# An antibody Fv against a lipoxygenase homology protein

The target is lipoxygenase homology domain-containing protein 1-like isoform X1 from *Physella acuta*, possibly a single domain of it.

Target sequence: MSYVTVFGLLCLAVSIQTELTTKTPYIITVKTGTKFAAGTDATVFMKLNGLKGTTSKVVIEDKNATYFEMNCADHFIIMDDDVGQITSIEIGHDNSGIGPGWFLDNVEVAQVIGVYDNITEVPSLIKTRFDLQEWIPKDEKSKKLVKIITATSTETKPI

Starting Fv: VH: QVQLVQSGAEVKKPGSSVKVSCKTSGGSFLLYYINWVRQAPGQGPEWMGRVLPVLDDTNYAQKFQGRITITADKSTSTAYMELSSLTSEDTAIYYCARAPINRSRDALDYWGQGTLVTVSS VL: QSVLTQPPSASGTPGQRVTISCSGSSSNIGSSYVNWYQHLPGTAPKLLMSSNDKRPSGVPARFSGSKSGTSASLAISGLRSEDEADYYCASADISIDSLVFGGGTKLTVL

Co-folded model of the target and the binder:
């Protein structure tokens, strides 16, 4: 190992240190369907799969608020690494509570493209639709229930 | 330092419309709901509706369906509430207020100063 | 007719503890967080308490909140003359997809 190699590593390390980690906002809209007893009391979780990677697991858990009621839309925002255009999602529940079965109508994910500040031009959205219109039933063996839903459509529009 | 600054007081005749503006500064405009709440003399506050600017998603109280329009101008960080077919019962102070997206959290953490709208003949 | 029920008035003397109640239903307080607002005449309403019992930055510790079932309570200890204001409870109501408010409590400091 030579001093030249050490100096090269130090210079490279300084250049790497100027690189910033940027989180991207994902605005998620979850629509519970209109079937009898469509809502769920279970803890819901999801992941977003894109061309460049996958988000961290998002867990929806709040004992003081009610989500995922029949015919309701619920909005969530997460901040995570840019995974590129979303191609599929993983969504499910942990089979907890009294009525864990869930009739999921659709999910829509909006990604803000560009820097959300005044440095760039007008930002835009990629909106990706995920239709299910199926039950995510309760699990007879108390295992997590996960559906992988492929994008139904993708639309890019200015904000 | 988040601020919501509303347009000035208005005097309107019955049957007309009013449009109140709410300009935000010092914080995100796109990623917060802008809510509209009014308070008539001697009454409690009444929620009218909201917009989520990033999605242009609106939600209106049933009482105002058909008379209310809430919009967001992202280029100026300004929300608008327009109420049509005014009657004397619409005389109130109109407030804008913001709330975060996540969950059913409905805490209105910053409010505008209020806009008095008086409807009289 | 407000969806949430509050007493129309409350009073106390400086240094005392005062509580303000808020009663709702399973579709609002029973299913959602309760928030409280302080409204001094001539000013904008101020978020006083969020998420049932959380004090926003700048709110004195003598303010506290709680929720049980379909009811909530705001408590003010060490009452001061500047606490004289209108107080409103609020919650989401999932049955109508709206925010709902109490009729307000006028607090007088004697």
């Amino acid at each position: 190992m030579s001093y030249v190699t050490v100096f090269g590593l130090l210079c490279l390390a300084v250049s790497i240190q100027t690189e910033l980690t940027t989180k991207t906002p994902y605005i998620i809209t979850v629509k519970t369907g209109t079937k009898f007893a469509a809502g769920t009391d279970a803890t819901v979780f999801m992941k977003l799969n894109g061309l460049k990677g996958t988000t961290s697991k998002v867990v929806i858990e709040d004992k003081n608020a009610t989500y995922f009621e029949m015919n309701c839309a619920d909005h969530f925002i997460i901040m995570d690494d840019d995974v590129g255009q979303i191609t599929s999602i993983e969504i499910g529940h942990d089979n907890s509570g009294i009525g864990p079965g869930w009739f999921l109508d659709n999910v829509e994910v909006a990604q803000v493209i560009g820097v959300y500040d005044n440095i760039t031009e007008v930002p835009s959205l990629i909106k990706t639709r995920f239709d299910l219109q199926e039950w995510i039933p309760k699990d007879e063996k108390s295992k997590k229930l996960v559906k992988i839903i492929t994008a139904t459509s993708t639309e890019t529009k200015p904000i | 330092q988040v601020q919501l600054v509303q347009s000035g007081a208005e005097v309107k005749k019955p049957g007309s419309s009013v449009k109140v503006s709410c300009k935000t500064s010092g914080g995100s405009f796109l990623l917060y709901y802008i809510n509209w709440v009014r308070q008539a003399p001697g009454q409690g506050p009444e929620w009218m509706g909201r917009v989520l600017p990033v999605l242009d998603d609106t939600n209106y109280a049933q009482k105002f369906q058909g008379r209310i329009t809430i919009t967001a101008d992202k280029s100026t960080s300004t929300a608008y509430m327009e109420l049509s077919s005014l009657t004397s019962e619409d005389t109130a102070i109109y407030y804008c207020a913001r709330a975060p997206i996540n969950r059913s959290r409905d805490a209105l953490d910053y409010w505008g100063q209020g806009t008095l709208v008086t409807v009289s003949s | 007719q407000s969806v949430l029920t509050q007493p129309p008035s409350a009073s106390g003397t400086p240094g005392q503890r005062v509580t303000i109640s808020c009663s709702g239903s399973s579709s609002n307080i029973g299913s959602s967080y309760v928030n409280w607002y302080q409204h001094l005449p001539g000013t904008a309403p101020k978020l006083l308490m969020s998420s049932n019992d959380k004090r926003p930055s700048g709110v004195p510790a003598r303010f506290s909140g709680s929720k049980s079932g379909t009811s909530a309570s705001l408590a003010i200890s060490g009452l001061r003359s500047e606490d004289e204001a209108d107080y409103y409870c609020a919650s989401a109501d999932i049955s109508i997809d709206s925010l709902v408010f109490g009729g307000g409590t006028k607090l007088t400091v004697l």

The site centers on target strands bearing Ile27, His75 and Ile77. The heavy chain (HC) initially covers the isoleucines with aliphatic side chains and hydrogen-bonds to His75, while the light chain (LC) meets the stretch from Asp62 to Thr66.

Binder residues carry an HC or LC prefix, and unprefixed residues are the target's. Numbering is sequential along each chain. Every structure and effect described here is computed, not measured.

## 1. HC F29L/L55F and LC S32T

This mutant is predicted to weaken binding greatly. Of the original residues, only HC Leu55 rests steadily on the target, at Ile27. Phenylalanine may crowd that spot, but the mutant has no reliable pose to confirm this.

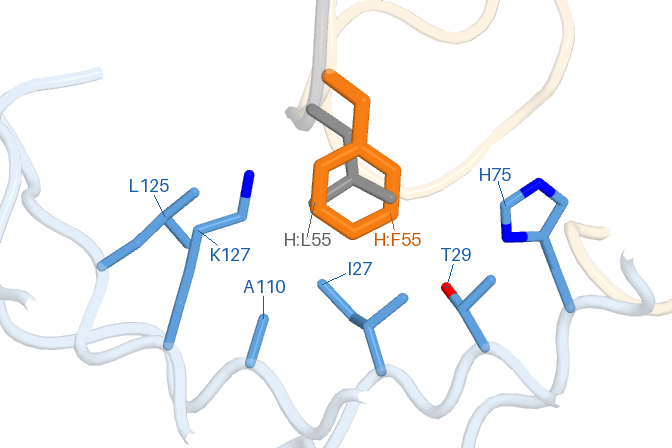
HC L55F near target Ile27 and Leu125, with the old side chain gray, the new one orange and target residues blue. In every panel, a dashed line is a polar contact in that particular model; only those that persist from model to model count as bonds in the text.

## 2. HC V54W and LC S31I

Predicted affinity decreases sharply. In the baseline, HC Val54 lies against Ile27, and LC Ser31 shares a backbone hydrogen bond with Thr66. Both replacements add bulk, but the mutant's placement is too uncertain to identify a cause.

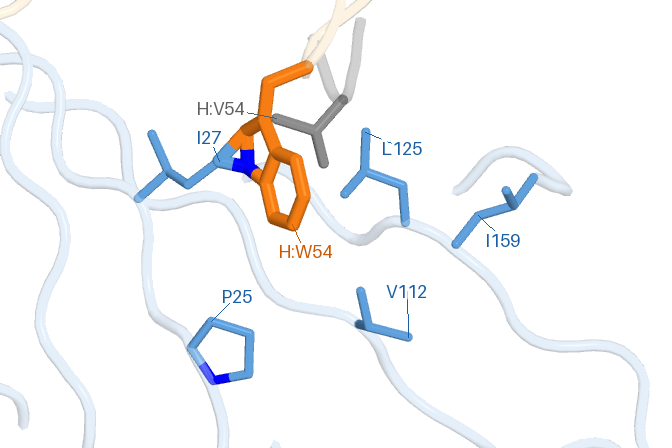
HC V54W near target Pro25, Ile27 and Val112.

## 3. HC L31Y

The mutation is computed to be favorable and enters the baseline. Leucine at this CDR-H1 position contacts Ile27, Ile77 and Tyr116. Tyrosine keeps both isoleucines and exchanges Tyr116 for Pro25 and Val112, suggesting that its broad ring fits this nonpolar patch better. Elsewhere, HC Leu52 gains contact with His75 and HC Asn102 forms a backbone hydrogen bond to Tyr67, while HC Leu30 leaves Tyr116.

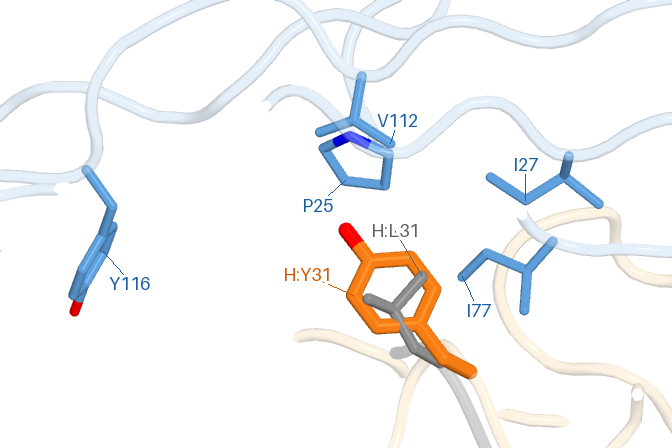
HC L31Y with target Pro25, Ile27, Ile77, Val112 and Tyr116.

## 4. HC Y31F/D56Y

The mutant is far inferior by the score. HC Phe31 reaches Tyr116 instead of Val112, the Fv shifts, and the new contacts of HC Leu52 and HC Asn102 disappear. The missing hydroxyl may matter, but HC D56Y could also contribute, although neither residue at that position steadily engages the target.

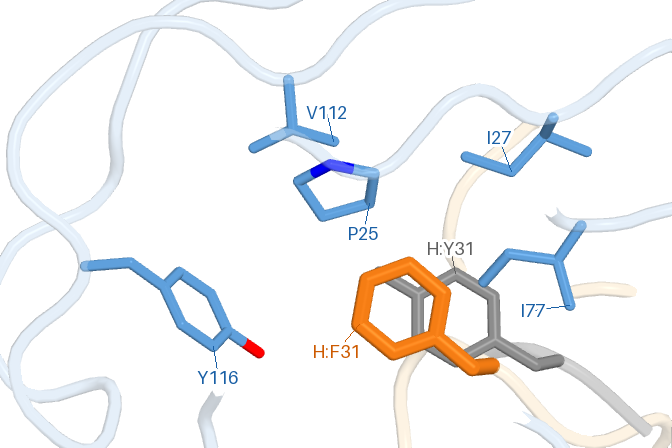
HC Y31F with target Pro25, Ile27, Ile77, Val112 and Tyr116.

## 5. HC L52Q and LC Y33H/I94S

These mutations are predicted to weaken binding. LC His33 preserves the tyrosine's contacts with Asp62, Asn64 and Ala65, and LC Ser94 gives up only a glancing touch on Glu69. HC Gln52, however, loses leucine's packing against His75, and HC Tyr33 loses its hydrogen bond there. A disturbed environment around this histidine is a plausible cause.

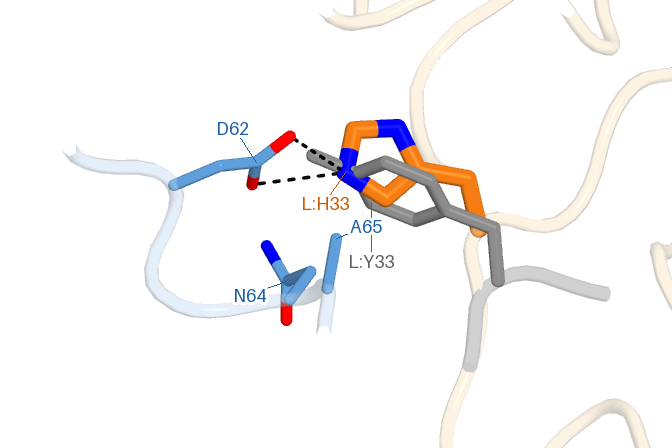
LC Y33H beside target Asp62, Asn64 and Ala65.

## 6. LC S31R/N52L

Predicted affinity increases, and both mutations are carried forward. LC Ser31 only grazes Asn64 through Thr66 in the preceding baseline, whereas the long, cationic arginine forms a salt bridge with Glu69. LC Leu52 loses asparagine's faint contact with Asn64. The charge pair is the likelier source of the gain, though it is not tested alone.

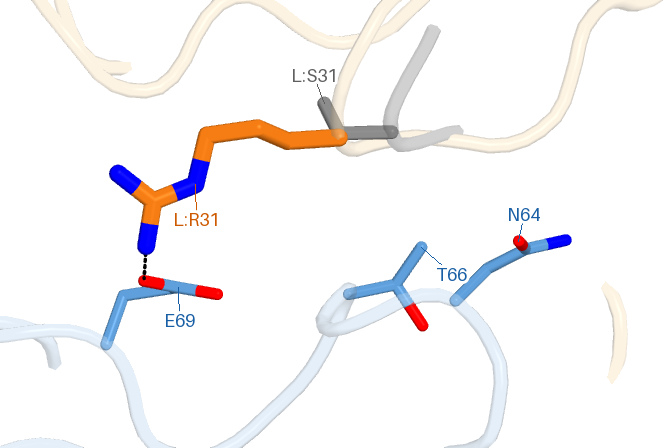
LC S31R with target Asn64, Thr66 and Glu69.

## 7. HC L52I/R103E

Predicted affinity is essentially unchanged, so the baseline stands. HC Ile52 meets His75 as leucine does. HC Arg103 only brushes Tyr67, and glutamate makes no lasting contact, which may explain why a charge reversal is tolerated.

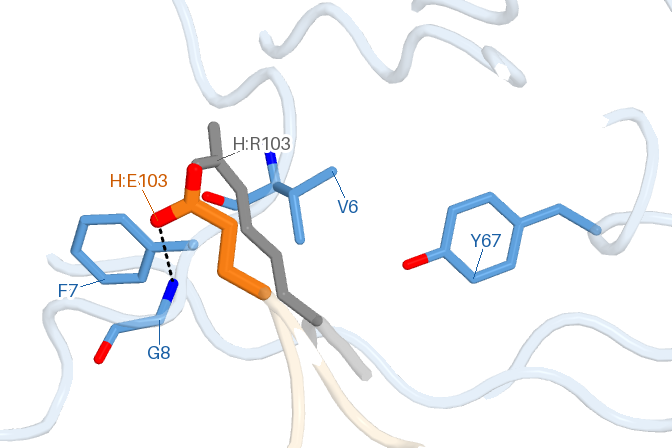
HC R103E near target Phe7 and Tyr67.

## 8. HC R103V/S104D and LC L52N

This mutant is superior by the score and becomes the baseline. HC Val103 skims Tyr67 as arginine does, HC position 104 stays out of steady contact, and the restored LC Asn52 lightly touches Asn64. Elsewhere, LC Arg31 adds a salt bridge with Asp41, while HC Asn102 loses packing against Ile77. The mutated residues' own contacts do not explain the gain.

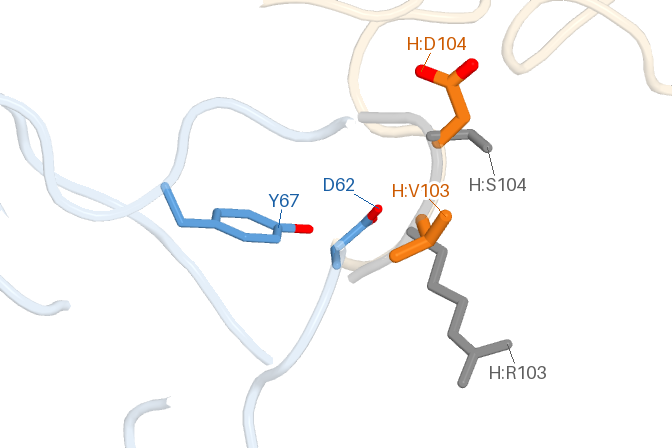
HC R103V/S104D near target Asp62 and Tyr67.

## 9. HC Y33F/L52A/L55M

The combination is computed to be strongly unfavorable. In the baseline, HC Tyr33 hydrogen-bonds to His75, HC Leu52 presses against it, and HC Leu55 covers Ile27. No dependable pose emerges for the mutant, but removing a hydroxyl and truncating a leucine could leave His75 poorly held.

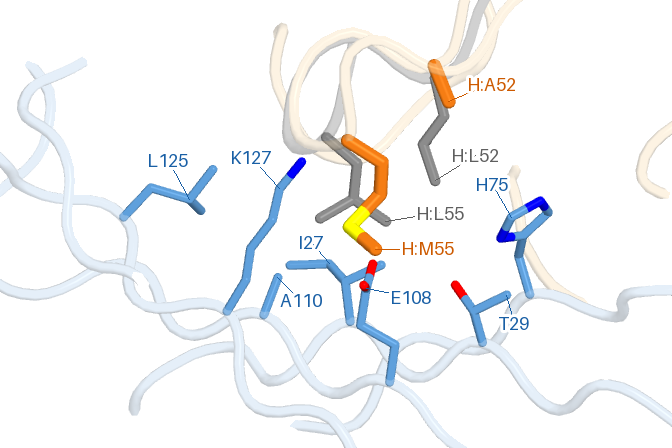
HC L52A/L55M near target Ile27, Thr29 and His75.

## 10. HC D57H and LC R31H/D97L

Predicted affinity decreases. LC His31 touches and hydrogen-bonds to Glu69 but lacks arginine's salt bridges to Asp41 and Glu69, as expected of a shorter, mostly neutral side chain. HC His57 keeps a hydrogen bond to His75 without aspartate's packing, and LC position 97 remains marginal at Cys72. Either histidine could account for the decline.

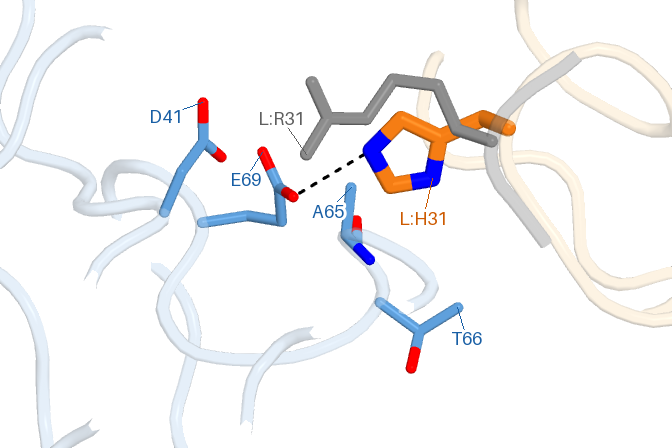
LC R31H with target Asp41, Thr66 and Glu69.

## 11. HC Y31M/L52W/D57G

By the score, this mutant is far inferior. It removes the ring covering the patch around Ile27 and replaces two partners of His75, one with a bulky indole and one with glycine. Both regions may suffer, although the complex cannot be modelled with confidence.

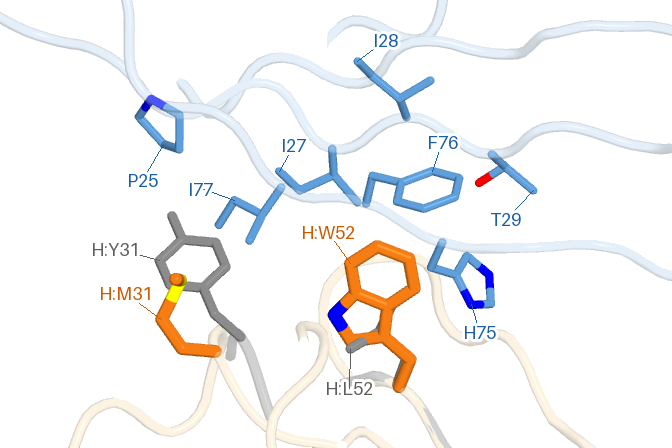
HC Y31M/L52W laid onto the baseline pose, near target Ile27, His75 and Ile77.

## 12. HC Y31V/V54M and LC I94L

These mutations are predicted to weaken binding severely. HC Val31 retains Pro25 and Ile77 but loses Ile27 and Val112. LC Leu94 forfeits isoleucine's contacts with Thr66 and Glu69, and LC Arg31 releases Asp41. HC Met54 extends beyond Ile27 to Ala110, Gln111, Val112 and Leu125, yet this wider coverage apparently fails to compensate.

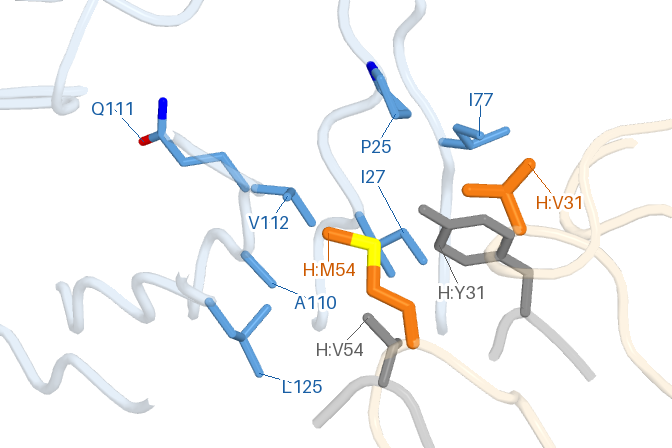
HC Y31V/V54M with target Pro25, Ile27, Ile77, Val112 and Leu125.

## 13. HC V54T/I101V

The pair is computed to be roughly neutral and is not retained. HC Thr54 still meets Ile27, and HC Val101 still lies against His75, Phe76 and Ile77, probably because both keep a beta-branched shape. HC Asn102 regains packing against Ile77. HC Tyr31 loses Val112, HC Lys74 loses Ile159 and LC Arg31 loses Asp41, suggesting that none of these contacts is indispensable.

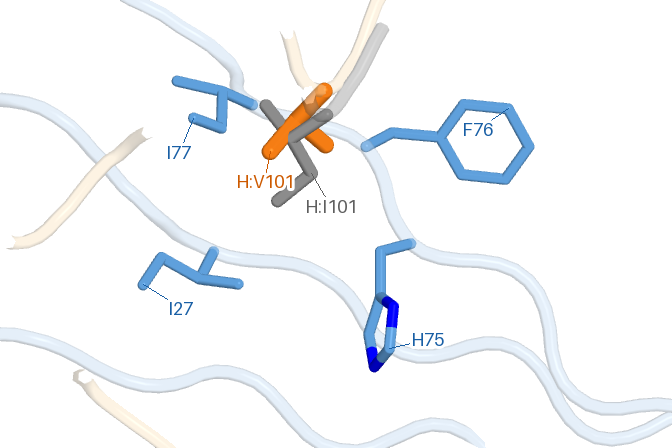
HC I101V with target Ile27, His75, Phe76 and Ile77.

## 14. HC L30I/Y33T/D57E

The mutant is inferior by the score. HC Thr33 loses tyrosine's hold on His75, and HC Glu57 keeps the hydrogen bond to that residue but not the packing. HC Ile30 trades Tyr116 for a slight touch on Ile159. Looser enclosure of His75 again offers a possible explanation.

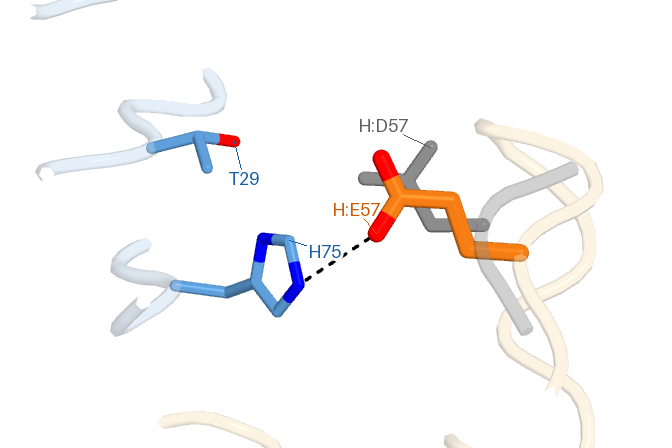
HC D57E beside target Thr29 and His75.

## 15. HC Y31L/I101S/N102H

Predicted affinity decreases steeply. The mutations undo the favorable HC Tyr31, put a small polar group where HC Ile101 covers His75 through Ile77, and replace HC Asn102, which hydrogen-bonds to Tyr67 and the Ile77 backbone. All three positions border Ile77, but without a trustworthy pose, damage there remains an inference.

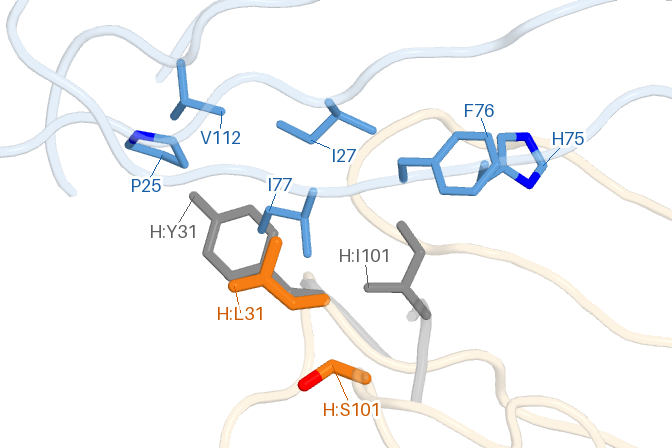
HC Y31L/I101S laid onto the baseline pose, near target Ile27, His75 and Ile77.

## 16. HC Y33P

This single mutation is computed to be highly unfavorable. Proline supplies neither tyrosine's hydrogen bond to His75 nor its packing. The Fv shifts, separating HC Tyr31 from Val112, HC Ile101 from Phe76 and LC Arg31 from Asp41. The threonine-containing mutant also loses this hold on His75 at a smaller cost, so proline may additionally distort the backbone.

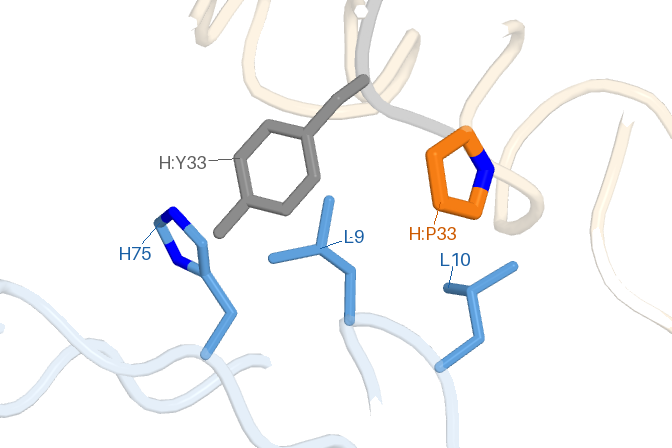
HC Y33P near target Leu9, Leu10 and His75.

## What the target favors

Mutant 8 is the overall best, far superior to the starting Fv by the score, and its interface is confidently predicted. It carries HC L31Y/R103V/S104D and LC S31R.

Final Fv: VH: QVQLVQSGAEVKKPGSSVKVSCKTSGGSFLYYYINWVRQAPGQGPEWMGRVLPVLDDTNYAQKFQGRITITADKSTSTAYMELSSLTSEDTAIYYCARAPINVDRDALDYWGQGTLVTVSS VL: QSVLTQPPSASGTPGQRVTISCSGSSSNIGRSYVNWYQHLPGTAPKLLMSSNDKRPSGVPARFSGSKSGTSASLAISGLRSEDEADYYCASADISIDSLVFGGGTKLTVL

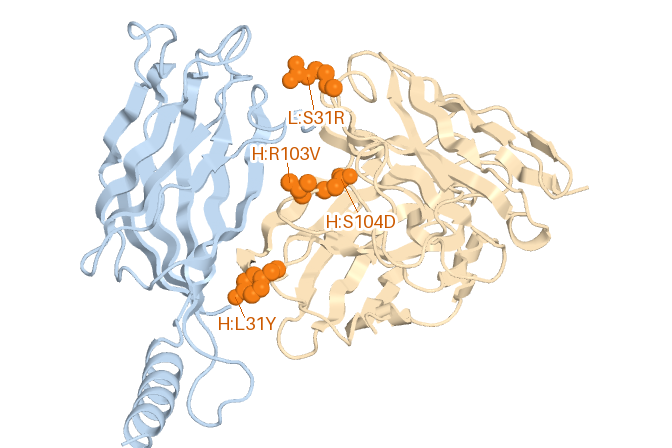
The final complex, with the target pale blue, the binder pale orange and side chains that differ from the start as orange spheres.

The predictions favor tyrosine at HC 31 over the nonpolar patch of Pro25, Ile27, Ile77 and Val112, the only gain traced to a single mutation. HC Val54 and HC Leu55 complete the cover of Ile27. His75 is best served by hydrogen bonds from HC Tyr33 and HC Asp57, together with branched aliphatic side chains at HC 52 and HC 101. HC Asn102 adds hydrogen bonds nearby.

The target's acidic residues suit long cationic side chains: LC Arg31 pairs with Glu69 and Asp41, and HC Arg105, never varied, pairs with Asp74.

Conservative changes at HC 52, 54 and 101 appear tolerated, and HC 103 is permissive. The predictions argue against proline at HC 33 and, less directly because the mutations come in groups, against replacing HC Tyr31, stripping His75 of its partners, or placing large aromatic residues in CDR-H2.